The target is a peptidase C-terminal archaeal/bacterial domain-containing protein from an unclassified Streptomyces.

Target sequence, possibly a single domain: MALVGTGRVWPGRSDYYDVVLRAYVTYSIYVLPERSSVDFDVRVYDENDNLVAWDLAPDSDAACTVTPRWTGNFRIFVDSARGVGNYTISIQP

Starting nanobody, numbered sequentially along the chain: QVQLQESGGGLVQAGGSLRLSCAASGTTSSIEATGWYRQAPGKEREFVATIINDGGTQYADSVKGRFTISRDNAKNTVYLQMNSLKPEDTAVYYCAVRWFPGRDSTDYYLYWGQGTQVTVSS

Here is the predicted structure of the unmutated complex.
Amino acid sequence: MALVGTGRVWPGRSDYYDVVLRAYVTYSIYVLPERSSVDFDVRVYDENDNLVAWDLAPDSDAACTVTPRWTGNFRIFVDSARGVGNYTISIQP
Amino acid sequence: QVQLQESGGGLVQAGGSLRLSCAASGTTSSIEATGWYRQAPGKEREFVATIINDGGTQYADSVKGRFTISRDNAKNTVYLQMNSLKPEDTAVYYCAVRWFPGRDSTDYYLYWGQGTQVTVSS
């Protein structure tokens, strides 16, 4: 399954995406900024409010991987640590 | 709502060590990540290290193997152990916390300390 979305975030206000992810598949999540001056973070929660993947380092792309232990709903947050900007999010496969 | 106090900066010879502390107070229950950043004169602020509540860490490549971030949950304090210091590490070091209450909120705040100077002489 692939997901492609777009959005805009700023400090204090994040976006999120709810997706169903399959057990034992390794998903790669990419947040690609429109402009490199915006510092995006990514966070992934499972259904039980556990933070299961994250990238909080400030580079121009935020990326992380998750391999679920069960098929279920996951919530992916896109955050701005610095700056206001547009982004594209994708999940592979 | 969160106050941060850095300490432990100073002047040190190249090859030496310092330990920085970042103590948090206020509404600390939703602090999920604490990080260190640094800014040298005339340069952009750069990432140094971060630690999340479960103990996961990230480091900038320039400090890997020399710096260690750690957390004392009982004291609400995060430390940066800086070993094998180089003149290039000279900067004001800032701690920052990421405050986010969980999956049911889009709130995301970054709170900064006031900074502590680290100067590494050759």

All structures and changes in binding described here are predictions, and none has been measured.

What happens with the edit Q58W in the binder's CDR2?

Prediction: Predicted affinity decreases, so the starting design stays as the reference, the best so far and the basis for the next variant. Gln58 lies against target Trp54 and Ala57 and hydrogen-bonds to Asp55 and the backbone of Leu56 and Ala57. With tryptophan, the binder cannot be placed reliably, possibly because the large ring does not fit there.

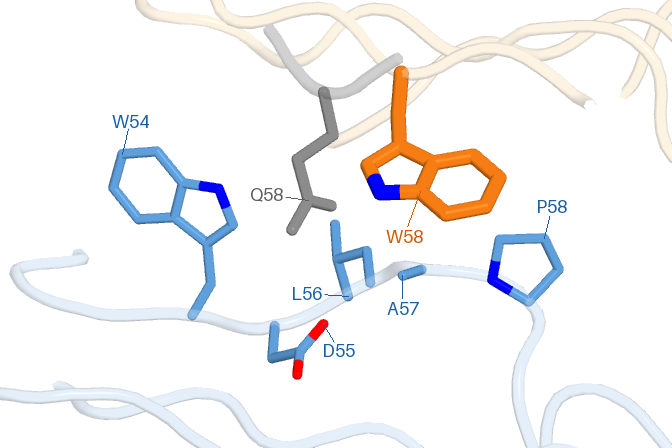
Q58W, with the old side chain in gray, the new one in orange, and target Trp54, Asp55, Leu56, Ala57 and Pro58 in blue. The close-ups each come from a single predicted structure, whose polar contacts are dashed; the text goes by what most predictions agree on, which may be fewer bonds.

What does A33V do in CDR1?

Prediction: Predicted binding is reduced, and the edit is dropped. Ala33 only grazes target Leu56, and the valine variant has no dependable binding position. A branched side chain may need more room than is available, though so light a contact says little about the cause.

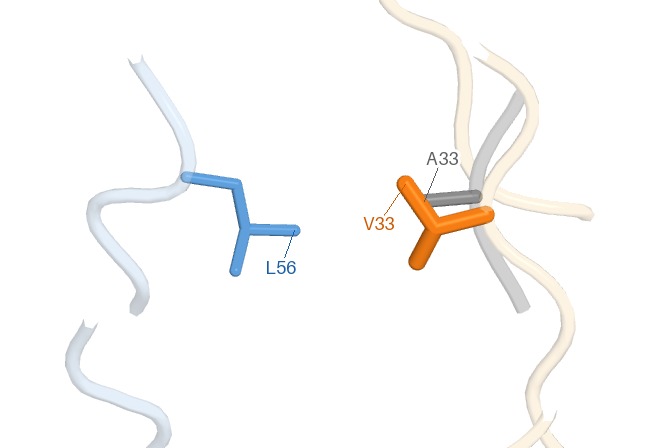
A33V beside target Leu56.

How does A33S fare together with the CDR3 edits F100I and D104T?

Prediction: This variant has lower predicted affinity and is set aside. In the reference, Phe100 rests against target Arg43, while Ala33 and Asp104 brush target Leu56 and Arg75, respectively. The variant's complex is too uncertain to show new contacts, and the loss cannot be assigned to any one edit.

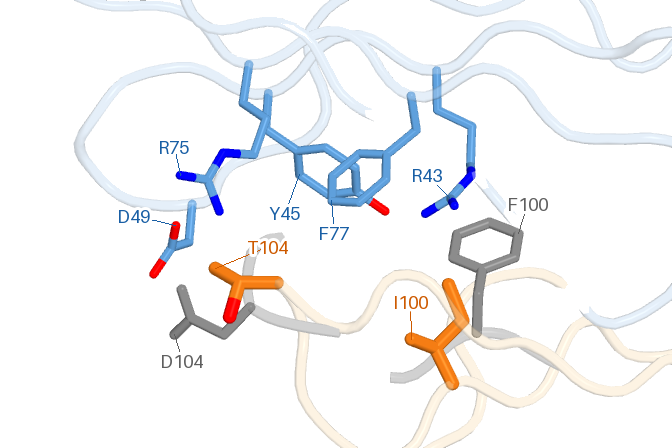
F100I and D104T with target Arg43, Tyr45, Asp49, Arg75 and Phe77.

What comes of combining N53R in CDR2 with T106R and D107E in CDR3?

Prediction: Predicted affinity increases, and this variant becomes the reference. Thr106 lay against target Ser14 and Tyr16, with a backbone-to-backbone hydrogen bond to Ser14. Arg106 keeps these contacts, adds a salt bridge to target Asp15 and lies along target Arg13 despite their like charges.

Binder position 53 makes no steady contact before or after, and position 107 only skims the target. Elsewhere, binder Asp104 gains a salt bridge to target Arg75. The new charge pairs may help, but the three edits are not tested separately.

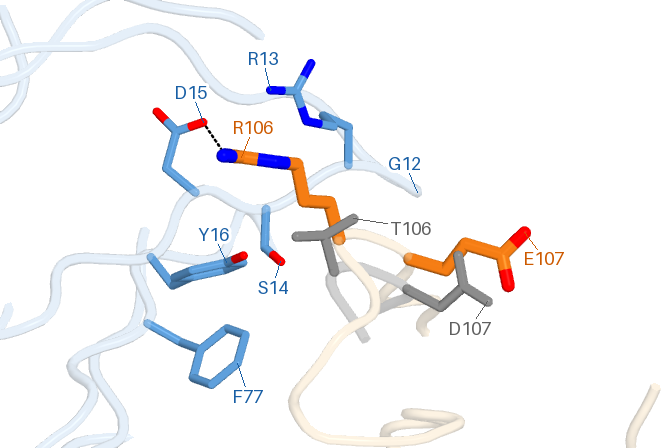
T106R and D107E with target Gly12, Arg13, Ser14, Asp15 and Tyr16.

What is the effect of Y109S in CDR3?

Prediction: Predicted binding is essentially unchanged, and the reference keeps Tyr109. The tyrosine sits against target Gly12, which serine hardly reaches, and binder Arg98 loses its hydrogen bond to the backbone of target Leu56. Neither contact appears decisive here.

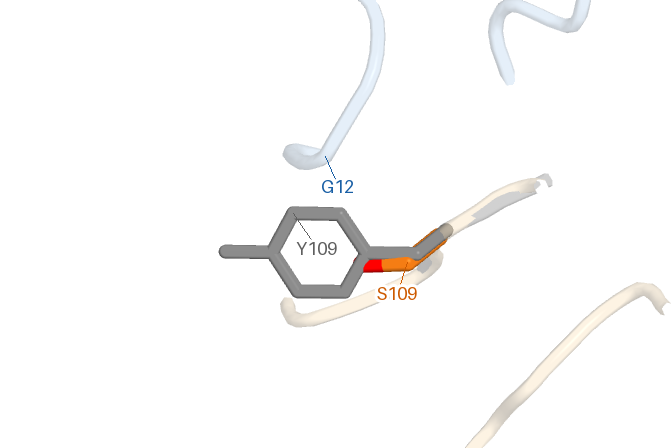
Y109S beside target Gly12.

What if R53Y in CDR2 is joined by P101V and R106G in CDR3?

Prediction: Predicted affinity is far lower, and none of the edits is kept. Arg53 and Pro101 have no steady partner on the target, whereas Arg106 engages the target stretch from Arg13 to Tyr16. The variant yields no reliable complex. Removing the Arg106 side chain is a plausible cause, but replacing the proline could also reshape CDR3.

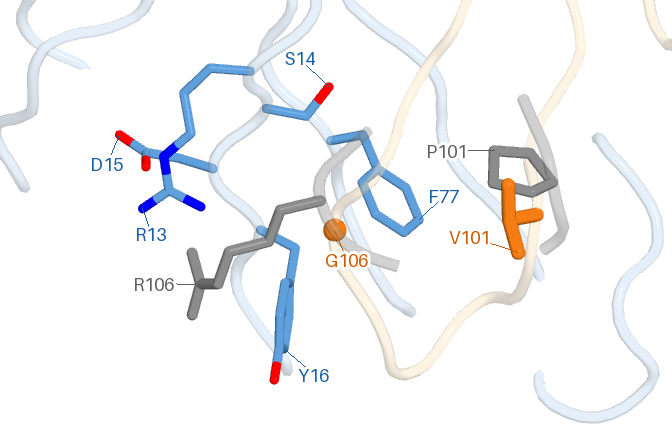
R106G and P101V with target Arg13, Ser14, Asp15, Tyr16 and Phe77.

How does the binder respond to T57I in CDR2?

Prediction: Predicted affinity stays about level, so the reference stands. Threonine and isoleucine both make only glancing contact with target Trp54, and the added hydrophobic surface seems to find nothing to cover.

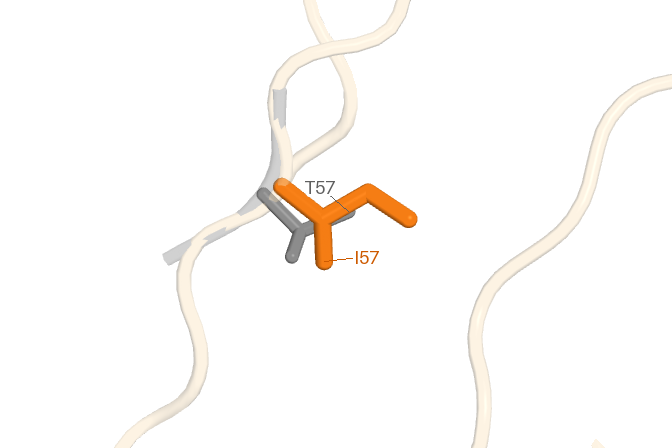
T57I, with no target residue near enough to be drawn.

What about D54T in CDR2 paired with S105N in CDR3?

Prediction: There is little change in predicted binding, and the pair is not carried forward. Binder Asp54 brushes target Asn50 and Leu51, and threonine retains only the Leu51 contact. Ser105 brushes target Ser14 and Phe77, and asparagine retains only the Phe77 contact. Both positions appear peripheral enough to accept another small polar residue.

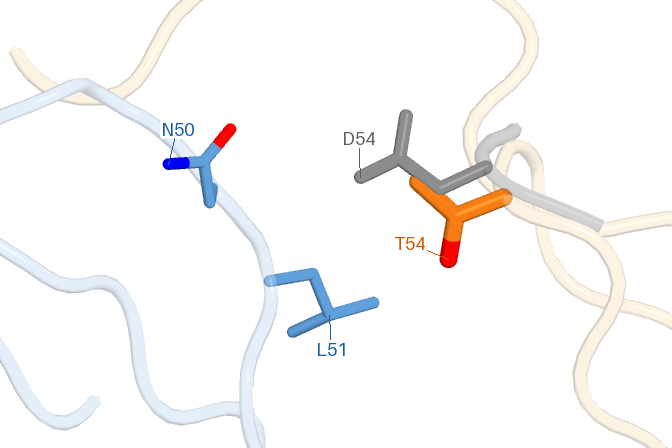
D54T near target Asn50 and Leu51.

What follows from F100L in CDR3?

Prediction: Predicted affinity decreases sharply, and the edit is discarded. In the reference, Phe100 lies against target Arg43, Tyr45 and Phe77, but with leucine no trustworthy arrangement emerges. Although both residues are hydrophobic, leucine's forked end may sit poorly where the flat ring fits.

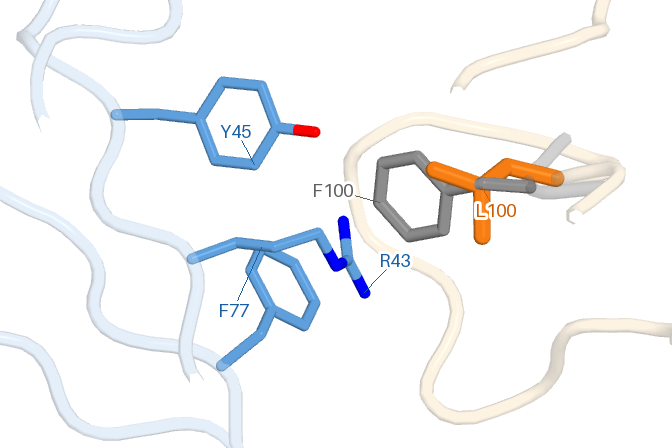
F100L with target Arg43, Tyr45 and Phe77.

How does Q58N in CDR2 compare with the reference?

Prediction: Predicted binding is about the same, and Gln58 stays. In this reference the glutamine hydrogen-bonds to the backbone of target Leu56. Asparagine, shorter by one methylene group, loses that bond and just reaches target Trp54, which suggests that the bond is dispensable.

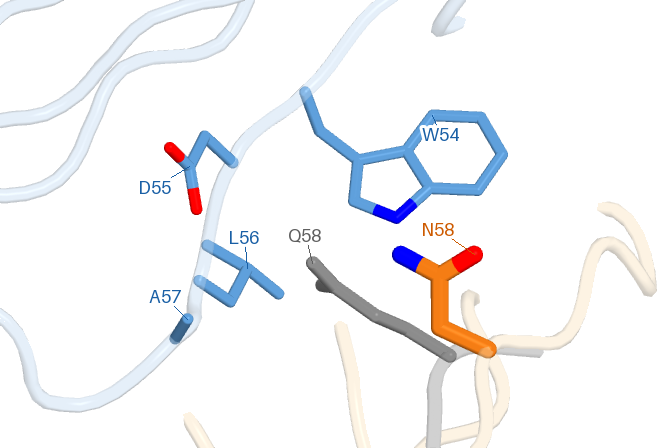
Q58N with target Trp54, Asp55, Leu56 and Ala57.

What does I52D do in CDR2?

Prediction: It lowers predicted affinity, so Ile52 is retained. The isoleucine nestles against target Leu51 and Trp54, while the aspartate variant cannot be positioned with confidence. A likely reason is that a carboxylate is costly to strip of water and gains little from this hydrophobic patch.

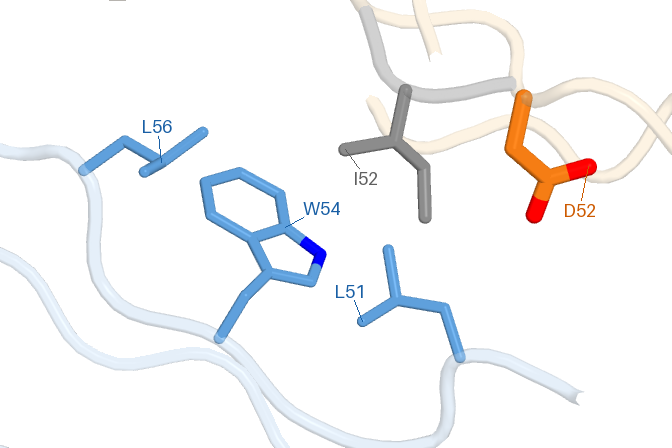
I52D with target Leu51, Trp54 and Leu56.

Where does D104G in CDR3 leave the design?

Prediction: Predicted affinity is roughly unchanged, and the reference keeps Asp104. The aspartate forms a salt bridge with target Arg75, whereas glycine scarcely meets that residue. The bridge may be worth little, as is common for charge pairs that compete with water.

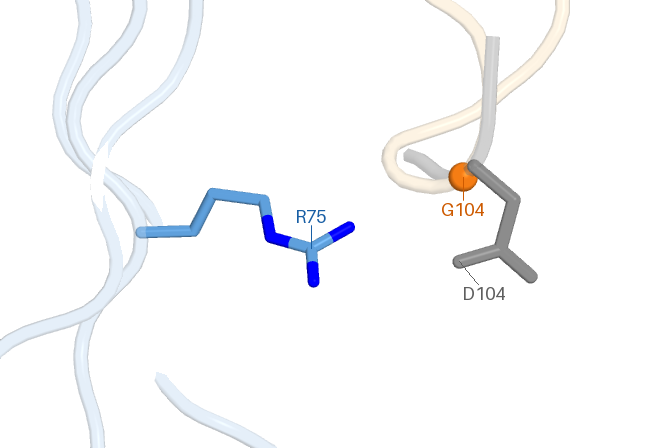
D104G beside target Arg75.

What happens with T57A in CDR2?

Prediction: Predicted binding is practically unchanged, and the edit is not adopted. Alanine grazes target Trp54 just as threonine does. Since isoleucine is also neutral, side-chain size seems to matter little at binder position 57.

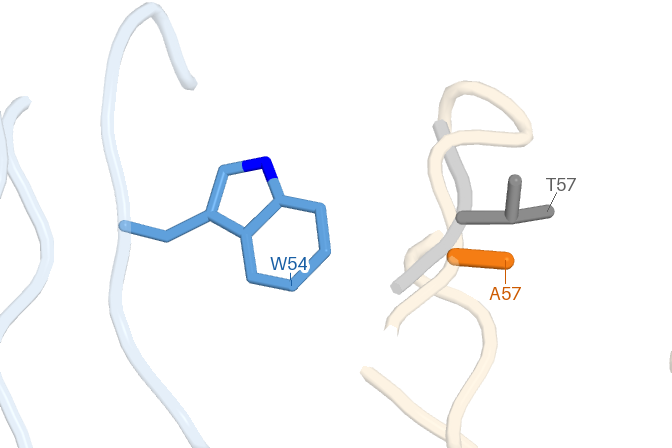
T57A near target Trp54.

What is the result of R106G alone in CDR3?

Prediction: Predicted binding is greatly reduced, and Arg106 stays. The arginine lies against target Arg13, Ser14 and Tyr16, pairs with Asp15 and bonds to Ser14 through its backbone. With glycine, no credible complex forms in the model.

Glycine could still make backbone hydrogen bonds, so lost packing and a more flexible loop are likely explanations. This edit alone is enough to produce a large loss like that of the earlier triple variant containing it.

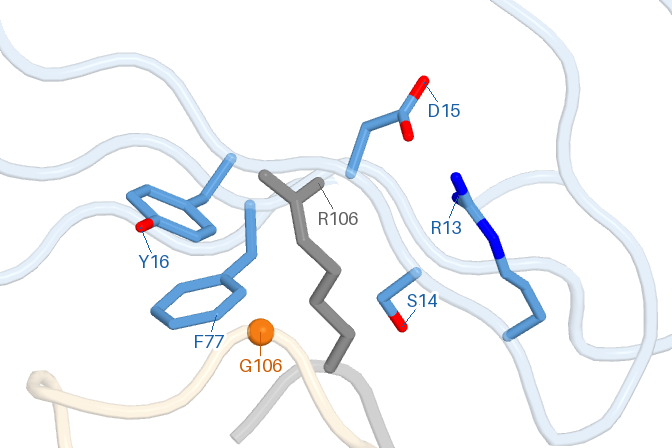
R106G with target Arg13, Ser14, Asp15, Tyr16 and Phe77.

How does F100T in CDR3 fare?

Prediction: Predicted affinity is higher, making this variant the reference. Phe100 pressed against target Arg43, Tyr45 and Phe77, while threonine only skims the first two. Elsewhere, binder Glu32 now meets target Leu51, and binder Arg53 forms a salt bridge with target Asp49.

A small polar residue may let neighboring loops settle against the target. Given the result with leucine, simply removing the ring does not seem sufficient.

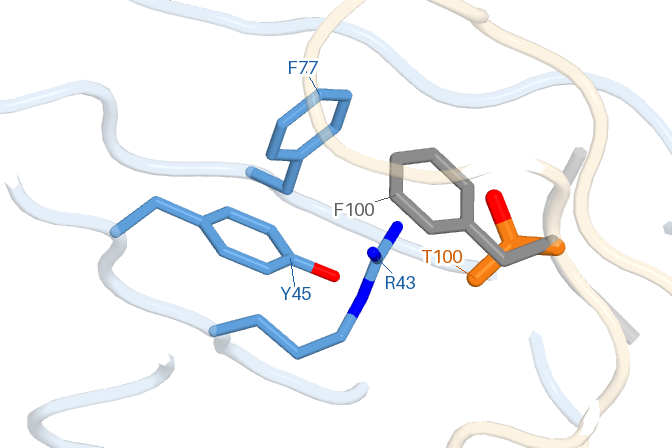
F100T with target Arg43, Tyr45 and Phe77.

What do Q58A in CDR2 and G102N and E107P in CDR3 do together?

Prediction: They cause a large decrease in predicted affinity and are all dropped. In the reference, Gln58 has packing contacts and hydrogen bonds along target Trp54 to Ala57. Gly102 lightly touches target Tyr45, Asp49 and Phe77, and Glu107 brushes target Gly12.

The variant's placement is unresolved. Lost contacts at binder position 58, crowding at 102 or a backbone constrained by proline at 107 could each contribute.

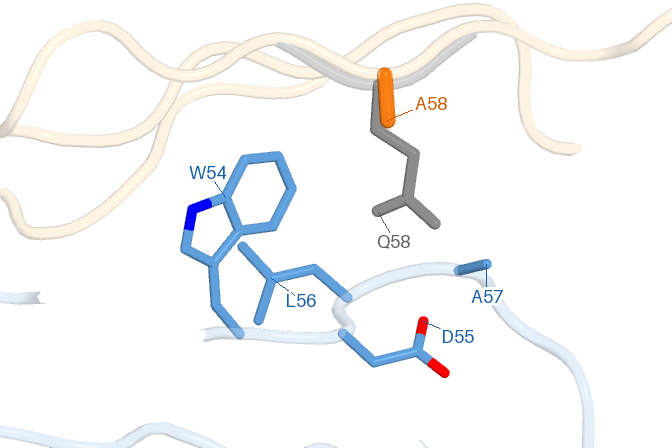
Q58A, with the variant overlaid on the reference's pose, near target Trp54, Asp55, Leu56 and Ala57.

What about S30N in CDR1 with L110V in CDR3?

Prediction: Predicted binding is improved, and both edits enter the reference. Position 30 has no steady target contact either way, and valine rests on target Ala81 as leucine did.

The contacts shift elsewhere. Binder framework residue Tyr37 gains a hydrogen bond to the backbone of target Leu56 and contact with target Pro58. Binder Gln58 trades its hydrogen bond to target Asp55 for one to Trp54. Binder Thr50 loses its packing against target Leu56, and binder Asp54 its bond to the backbone of target Leu51. This suggests a small reseating of the binder, for which neither edit can be credited alone.

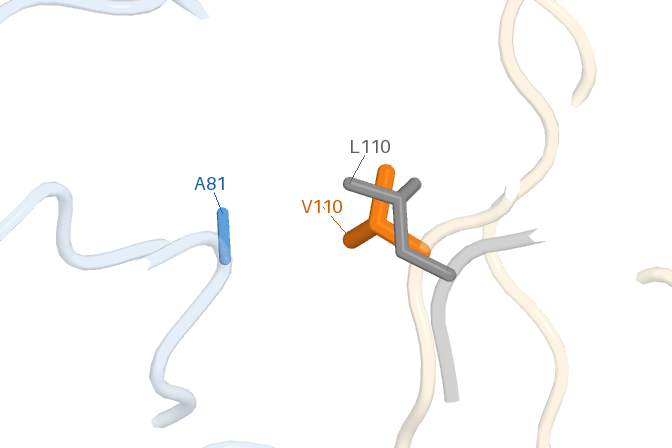
L110V beside target Ala81.

What is the effect of W99L in CDR3?

Prediction: Predicted affinity increases, and the variant takes over as the reference. Neither tryptophan nor leucine contacts the target steadily. Binder Gln58 gains packing against target Trp54, and the backbone of binder Arg103 gains a hydrogen bond to target Asp49. Meanwhile, Arg103 loses its packing against target Phe77, and binder Arg106 its salt bridge to target Asp15. These mixed changes do not explain the gain, which may come indirectly from the shape of CDR3.

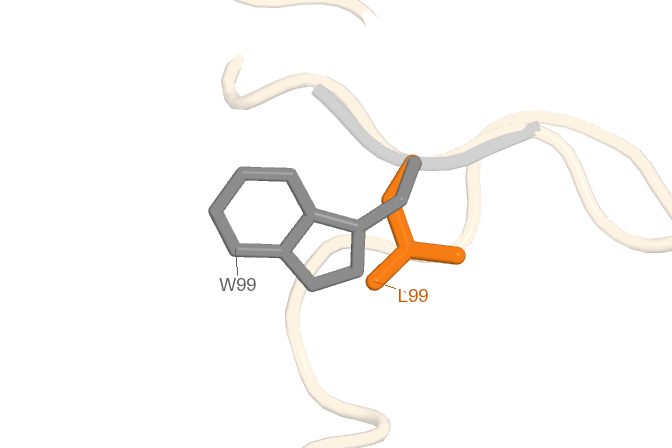
W99L, with no target residue close enough to appear.

Which design is best overall?

The best carries S30N, N53R, W99L, F100T, T106R, D107E and L110V. Its predicted affinity is far higher than that of the starting nanobody, and its interface is modelled with confidence.

Final sequence: QVQLQESGGGLVQAGGSLRLSCAASGTTSNIEATGWYRQAPGKEREFVATIIRDGGTQYADSVKGRFTISRDNAKNTVYLQMNSLKPEDTAVYYCAVRLTPGRDSREYYVYWGQGTQVTVSS

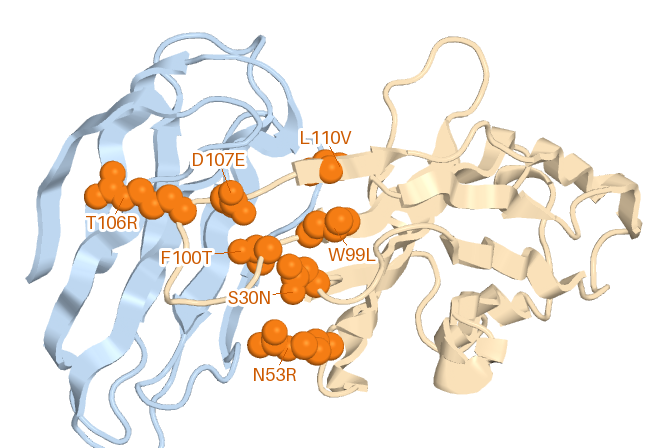
The whole final complex, with the target in pale blue, the binder in pale orange and side chains that differ from the start as orange spheres.

What does this target want from a binder?

The predictions favor an interface led by CDR3. Binder Arg98 pairs with target Asp41, and binder Tyr108 hydrogen-bonds to that aspartate and to the backbone of target Gly12. Binder Arg103 lies across target Tyr45, Asp49 and Arg75. These three are never edited, so their importance is inferred from contacts alone.

Binder position 106 favors a side chain that can lie along target Ser14 and Tyr16. Arginine serves well, even without its salt bridge. At position 100, small polar threonine does better than phenylalanine, and at 99 leucine does better than tryptophan.

In CDR2, the predictions favor hydrophobic Ile52 against target Leu51 and Trp54, and a modestly sized amide, glutamine or asparagine, at 58. Binder Arg53 offers a positive charge to target Asp49. Outside that loop, binder Glu32 hydrogen-bonds to target Tyr45, and framework Tyr37 and Phe47 cover target Leu56 to Pro58. Binder positions 54, 57, 104, 105 and 109 tolerate the replacements tried.

The predictions argue most strongly against glycine at binder position 106 and leucine at 100, and also against aspartate at 52, tryptophan at 58 and valine at 33.